Editing a nanobody against a PRC-barrel domain

A tyrosine on one strand of a PRC-barrel domain-containing protein from Bacillaceae lay amid the site studied here, with hydrophobic and charged side chains nearby. The binder was a nanobody, numbered sequentially along its chain, as was the target. All structures and changes in binding were computed, and none was measured at the bench.

Target: MRTVQALIGLPVISNTTGHEHGRVVDALFDGKEVVGLTVKRTHLFAQHAFLPISEIAHAGQEAVMIAGEQALKPFNREQKMLHPIHTGRRRFKGKPLLSEEGETLGLVEDVYFNVELGTIIGYEVTDGWLSDIKEGRKVVKGQHLVISKERAILSL

Starting nanobody: QVQLQESGGGLVQAGGSLRLSCAASERIEDLLAVGWFRQGPGKEREFAAAILPGSGRTYYADSVKGRFTISRDNDKNTVYLQMNSLKPDDTAVYYCAAQYLELIVYIGKESDYKYWGQGTQVTVSS

Co-folded model of the target and the binder:
């Protein structure tokens, strides 16, 4: 399992040419799974690209491997409706996470997922936005969310 | 079920350095957390450091922050604790511990770790 933060900043490299085509800047999810990655292209003025999970050949520790540049798709209206995890106003990171019983689990810091399938496994959360506890952070197992502008509700 | 084996303990002079190793019986990428806990003479076992293999994030107790560095080698299924600027108060048995993802796991909480090594002695002389 990997986290979204661990993928941020990794180069996207073609396994057929060895060329870098961009760098990962975010992941997009629909409340059930990570659908794909947002890639900042190497060209200075190029628009960000969408990399579907199915187009990832291998997610290594140092790079995200693709079969070729055709794996990078244009960003369209449908992808713009997905939830970004790390960037933008609609980002999931920093959102309050609650249980179905209304218990505050914490503020979202990161997302654990299966990179081959996009399946979300769990959430790293802080105990509060004022300060972390002495023992550090916690990780909560769970998959499905109901997401609003203000908060997310975790179904266990 | 993961098995853990510590090594690298020993006697060292104050100000010295030592590197501990924790070999795991399975891929550390399959674990939520691998941590080091320590128990000094007459003291309760306390958290020292942890690494989360999925993110590479590290956490440190205030008493060791800046002096200890936790790291990993995934190819060797091994977690390391580099201990620098050692003090007599660092004298302890050092335990490697690990935990899988459960409903809730607090990263620095000893009772949330189910899998433990047998420990390795570190003695820091003045």
């Amino acid at each position: 399992m990997r986290t979204v933060q661990a993928l941020i900043g990794l180069p996207v490299i073609s396994n057929t040419t060895g060329h870098e085509h961009g760098r990962v800047v975010d992941a997009l999810f629909d409340g059930k799974e990570v659908v794909g990655l947002t890639v900042k292209r190497t060209h200075l003025f190029a628009q960000h690209a969408f990399l579907p999970i199915s187009e990832i050949a291998h997610a290594g520790q140092e790079a995200v491997m693709i079969a070729g540049e055709q794996a990078l798709k244009p960003f369209n209206r449908e992808q713009k409706m997905l939830h970004p995890i790390h960037t933008g106003r609609r980002r999931f990171k920093g959102k309050p996470l609650l249980s179905e019983e209304g218990e505050t689990l914490g503020l979202v810091e990161d997302v654990y997922f299966n990179v081959e399938l996009g399946t979300i496994i769990g959430y790293e959360v802080t105990d509060g936005w004022l300060s972390d506890i002495k023992e550090g952070r916690k990780v909560v197992k769970g998959q499905h969310l109901v997401i609003s502008k203000e908060r997310a509700i975790l179904s266990l | 079920q993961v098995q853990l084996q510590e090594s690298g303990g020993g006697l060292v002079q104050a100000g010295g350095s030592l590197r501990l190793s924790c070999a795991a019986s399975e891929r550390i990428e399959d674990l939520l957390a691998v941590g080091w806990f320590r128990q000094g003479p007459g003291k309760e076992r306390e958290f020292a450091a942890a690494i989360l293999p999925g993110s590479g994030r590290t956490y440190y107790a205030d008493s060791v922050k800046g002096r200890f560095t936790i790291s990993r080698d995934n190819d060797k299924n091994t977690v390391y604790l580099q201990m620098n600027s050692l003090k007599p108060d660092d004298t302890a048995v050092y335990y490697c511990a690990a935990q899988y993802l459960e409903l809730i796991v607090y990263i620095g909480k000893e009772s949330d770790y189910k899998y433990w090594g047998q420990g390795t002695q570190v003695t820091v002389s003045s």

That tyrosine, target Y112, met the binder's L32 in CDR1. CDR2 lay against target T3, D110 and E124, while CDR3 formed backbone hydrogen bonds with target R137, V139 and K141. Each round edited the best design so far, called the parent.

Round 1 made L52→H/R57→N in CDR2. L52 had grazed target Y112, E124 and V139, and R57 had formed salt bridges with target D110 and E124. The pair was predicted to be very unfavorable for binding, and the parent stayed. H52 rested on target M1 and Y112, but the short, neutral N57 made no salt bridge. Lost charge pairing was a plausible cause, though neither edit was tested alone.

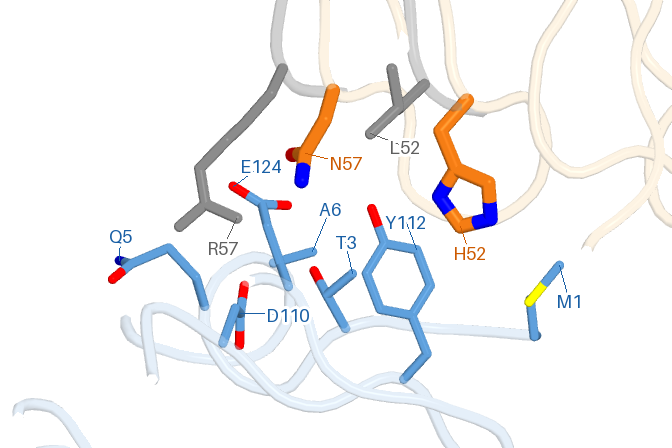
L52→H/R57→N near target Y112, D110 and E124, with old side chains gray, new ones orange and target residues blue. Each close-up shows one of several predicted models, with close polar atoms joined by dashes; the text goes by what most predictions agree on, which may be fewer bonds.

Round 2 made E29→R/I104→V. E29 in CDR1 had only brushed target M1, while I104 in CDR3 had lain against target K138 and V140. Recognition of the target was expected to deteriorate, and both edits were dropped. R29 remained peripheral, and the smaller V104 kept K138 but lost V140. Either the charge reversal or the reduced packing could have been responsible.

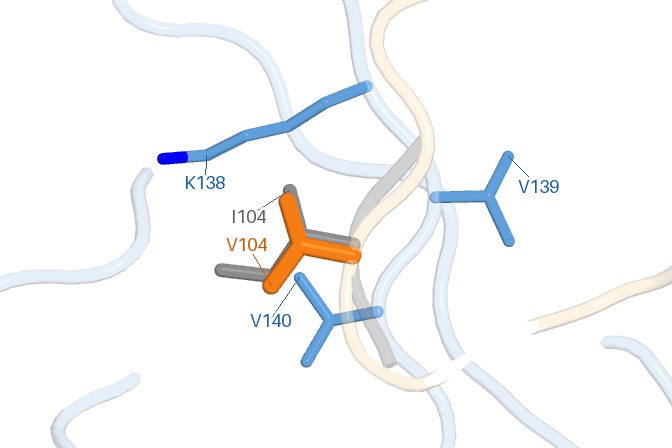
I104→V beside target K138, V139 and V140.

Round 3 made G54→A/S55→A/L103→E. In CDR2, G54 had formed a backbone hydrogen bond with target T3, and S55 had leaned on the same residue. In CDR3, L103 had bonded to the backbone of target K141. Under these edits the modelled interface became stronger, giving a new parent. A54 nestled against target M1, R2 and Y112, A55 made only glancing contacts, and E103 kept the backbone bond. The added methyl at 54 may have filled a gap, but the three edits shared the credit.

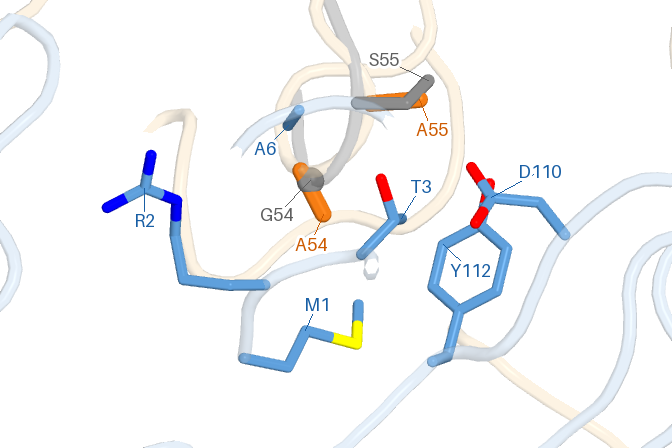
G54→A/S55→A among target M1, R2, T3 and Y112.

Round 4 made L31→F/A55→S. L31 in CDR1 had scarcely reached target M1, and A55 had skimmed target T3, A6, D110 and Y112. The pair was predicted to be roughly neutral for binding and was not kept. F31 stayed at the fringe and S55 regained its contact with T3, suggesting that either small residue could serve at 55.

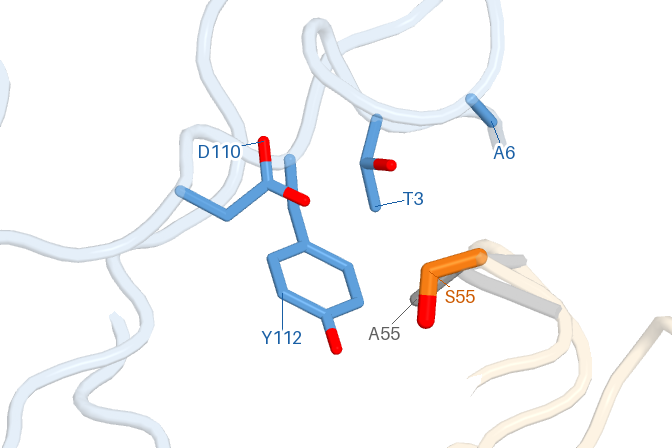
A55→S near target T3, A6, D110 and Y112.

Round 5 made L101→I in CDR3, where the leucine had sat against target I121, V139 and K141. Recognition was predicted to improve, and this design became the parent. I101 retained those neighbors and added target M1, Y112 and G122. Isoleucine matches leucine in size but branches closer to the backbone, so shape probably explained its better fit to this largely nonpolar patch.

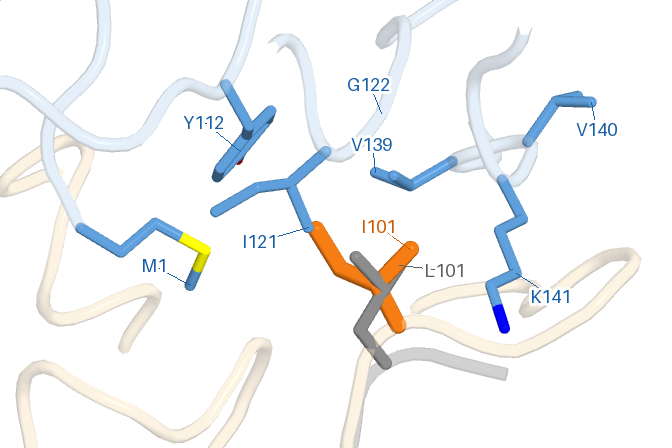
L101→I among target M1, Y112, I121 and V139.

Round 6 made I101→L/G108→R. I101 had covered that patch, and G108 in CDR3 had formed a backbone bond with target I133. The computed interface became weaker, and the parent stood. R108 bonded to the backbones of target I133 and E135 and lay along E135 and G136, but L101 lost M1, Y112 and G122. The arginine's contacts apparently failed to offset that loss.

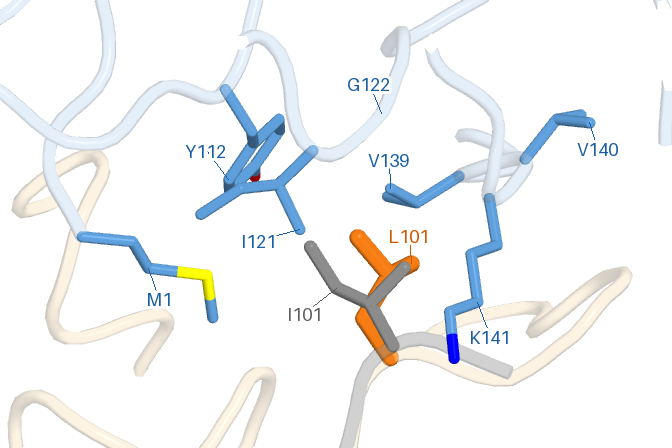
I101→L beside target M1, Y112, I121 and G122.

Round 7 made L32→P/A54→N/E102→D. L32 had rested on target Y112 and V139, A54 on target M1, R2 and Y112, and E102 in CDR3 had bonded to the backbone of target K141. The combination was predicted to be highly unfavorable and was discarded. No reliable binding arrangement emerged, so new contacts could not be read. Proline might have distorted CDR1, or asparagine crowded position 54.

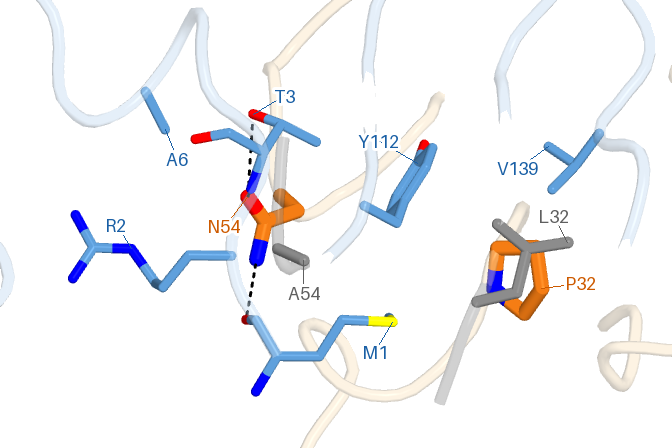
L32→P/A54→N with target M1, R2, Y112 and V139.

Round 8 made Y59→S/K109→R. Y59 in CDR2 had lain against target I133 and R137, and K109 in CDR3 had hardly reached target K134. Recognition was expected to improve, and both edits were carried forward. S59 made no lasting contact, while R109 formed a salt bridge with target E135. Elsewhere, binder A54 gained a backbone bond with target T3 and binder Y106 a hydrogen bond to target D127, although binder R57 lost its bridge to target D110. The new charge pair may have helped, but so may the removal of the bulky ring.

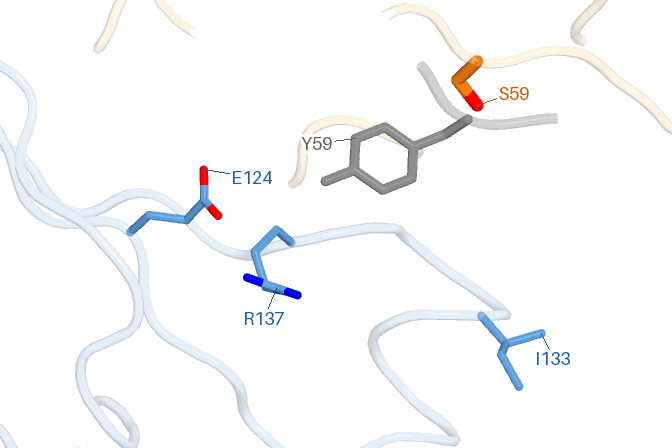
Y59→S near target E124, I133 and R137.

Round 9 made E29→S/I101→L. E29 still only brushed target M1, whereas I101 contacted target M1, Y112, I121, V139 and K141. The modelled interface became much weaker, and the parent was retained. S29 stayed marginal, L101 again lost M1 and Y112, and binder A54 lost target R2 and T3. The leucine probably contributed, though the serine could have added to the cost.

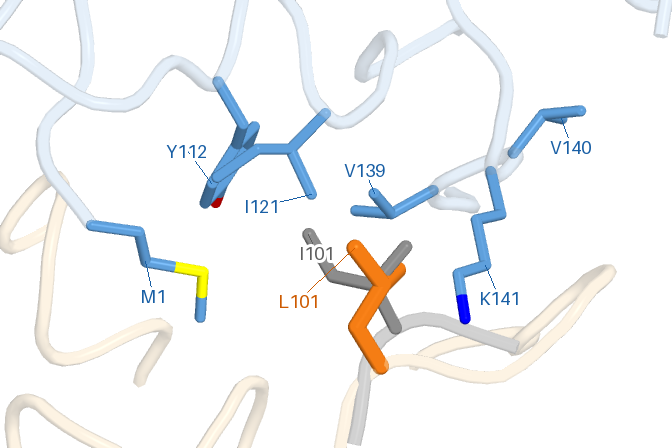
I101→L among target M1, Y112, V139 and K141.

Round 10 made I104→V alone, in a parent whose I104 rested only on target K138. The edit was predicted to be about neutral and was not adopted. V104 held the same contact, so the extra carbon seemed dispensable. This pointed to E29→R as the likelier liability in round 2, although the parents differed.

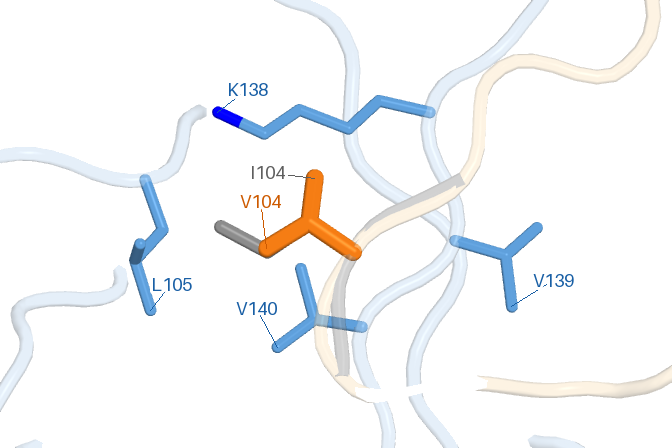
I104→V near target L105, K138 and V140.

Round 11 made L32→I/I101→S. Both old residues had contacted target Y112 and V139, with I101 also reaching M1, I121 and K141. Recognition was predicted to deteriorate sharply, and neither edit was kept. The binder shifted on the target. I32 kept its neighbors and added M1, but S101 merely grazed I121 and K141. A small polar side chain probably left the hydrophobic patch poorly covered.

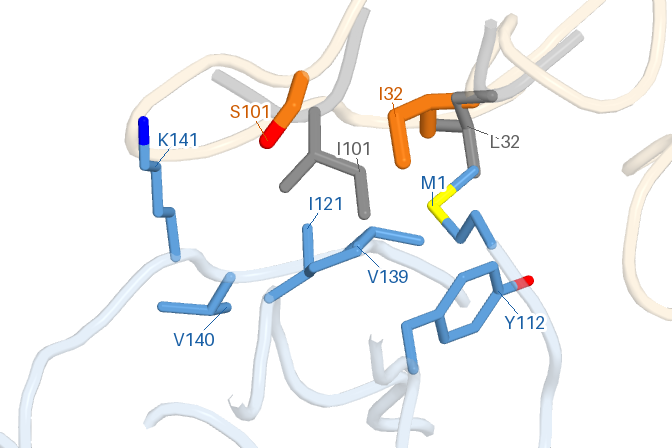
L32→I/I101→S facing target Y112, I121 and V139.

Round 12 made A55→E/G108→S. A55 had lightly touched target T3, A6 and Y112, and G108 by then bonded to the backbone of target E135. The computed interface became weaker, leaving the parent in place. S108 kept its bond and added contact with E135. E55 hydrogen-bonded to Y112 but came close to target E124, and binder A54 lost target R2 and T3. Repulsion between the glutamates was a reasonable suspect.

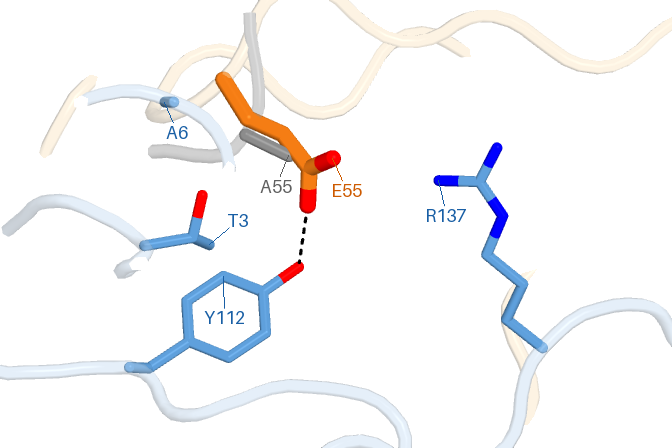
A55→E near target T3, A6, Y112 and R137.

Round 13 made A54→G/I101→L, at two positions that had both contacted target M1 and Y112. The pair was predicted to be unfavorable and was set aside. G54 kept only its backbone bond with target T3, and L101 withdrew from M1 and Y112. Thinner packing there was the likely cause.

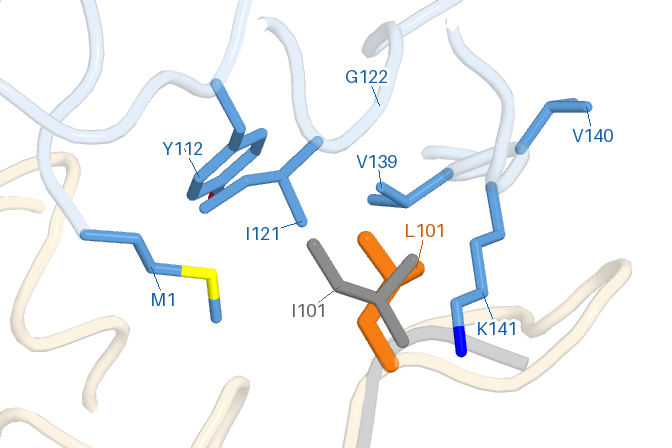
I101→L with target M1, Y112, I121 and V139.

Round 14 made L31→Y/G108→L. L31 had been at the edge of target M1, and G108 had offered its backbone bond to target E135. Recognition was expected to improve, and the variant became the parent. Y31 remained peripheral, while L108 kept the bond and settled against target E135 and G136. Binder I101 also regained target G122. The leucine's added surface may have helped, but it was not tested apart from Y31.

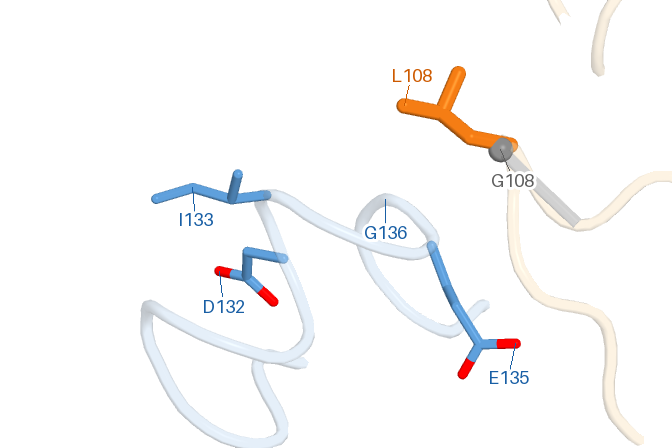
G108→L beside target I133, E135 and G136.

Round 15 made E29→T, replacing a glutamate that had only faint contact with target M1. The modelled interface became far weaker, and the edit was rejected. No dependable placement of the binder was found. The contacts did not explain this, although every variant lacking E29 had fared worse.

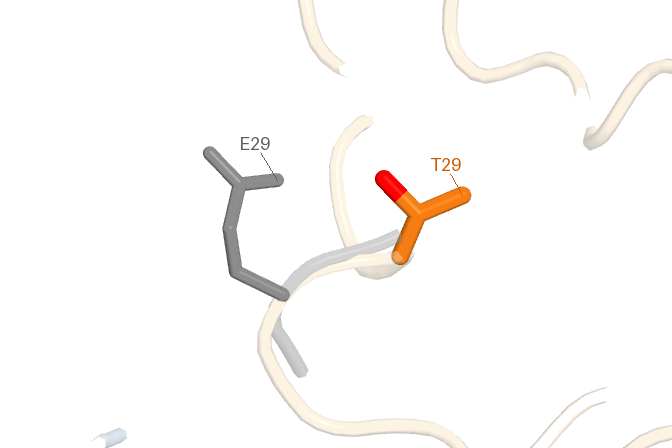
E29→T laid onto the parent's pose, with no target residue near enough to draw.

The best design overall came from round 14 and carried L31→Y/G54→A/S55→A/Y59→S/L101→I/L103→E/G108→L/K109→R. Its interface was modelled with confidence, and its predicted binding was far better than that of the start.

Final nanobody: QVQLQESGGGLVQAGGSLRLSCAASERIEDYLAVGWFRQGPGKEREFAAAILPAAGRTSYADSVKGRFTISRDNDKNTVYLQMNSLKPDDTAVYYCAAQYIEEIVYILRESDYKYWGQGTQVTVSS

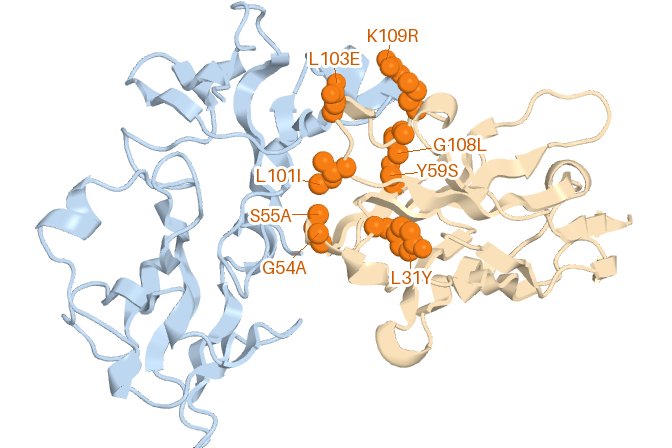
The final complex, with the target pale blue, the binder pale orange and side chains changed from the start as orange spheres.

For this target, the predictions favored close nonpolar packing around its M1, Y112, I121 and V139. Isoleucine at binder position 101 had the clearest support, accompanied by leucine at 32 and alanine at 54. They also favored designs that kept CDR3's backbone bonds to target E135, R137, V139 and K141, with Y106 bonding to target D127. On less direct evidence, they favored arginines at binder 57 and 109 facing target E124 and E135, and leucine at 108. Binder position 104 tolerated isoleucine or valine, and 55 alanine or serine. Best avoided were leucine or serine at 101, probably an acid at 55 or proline at 32, and replacement of E29, which mattered despite lying almost clear of the target.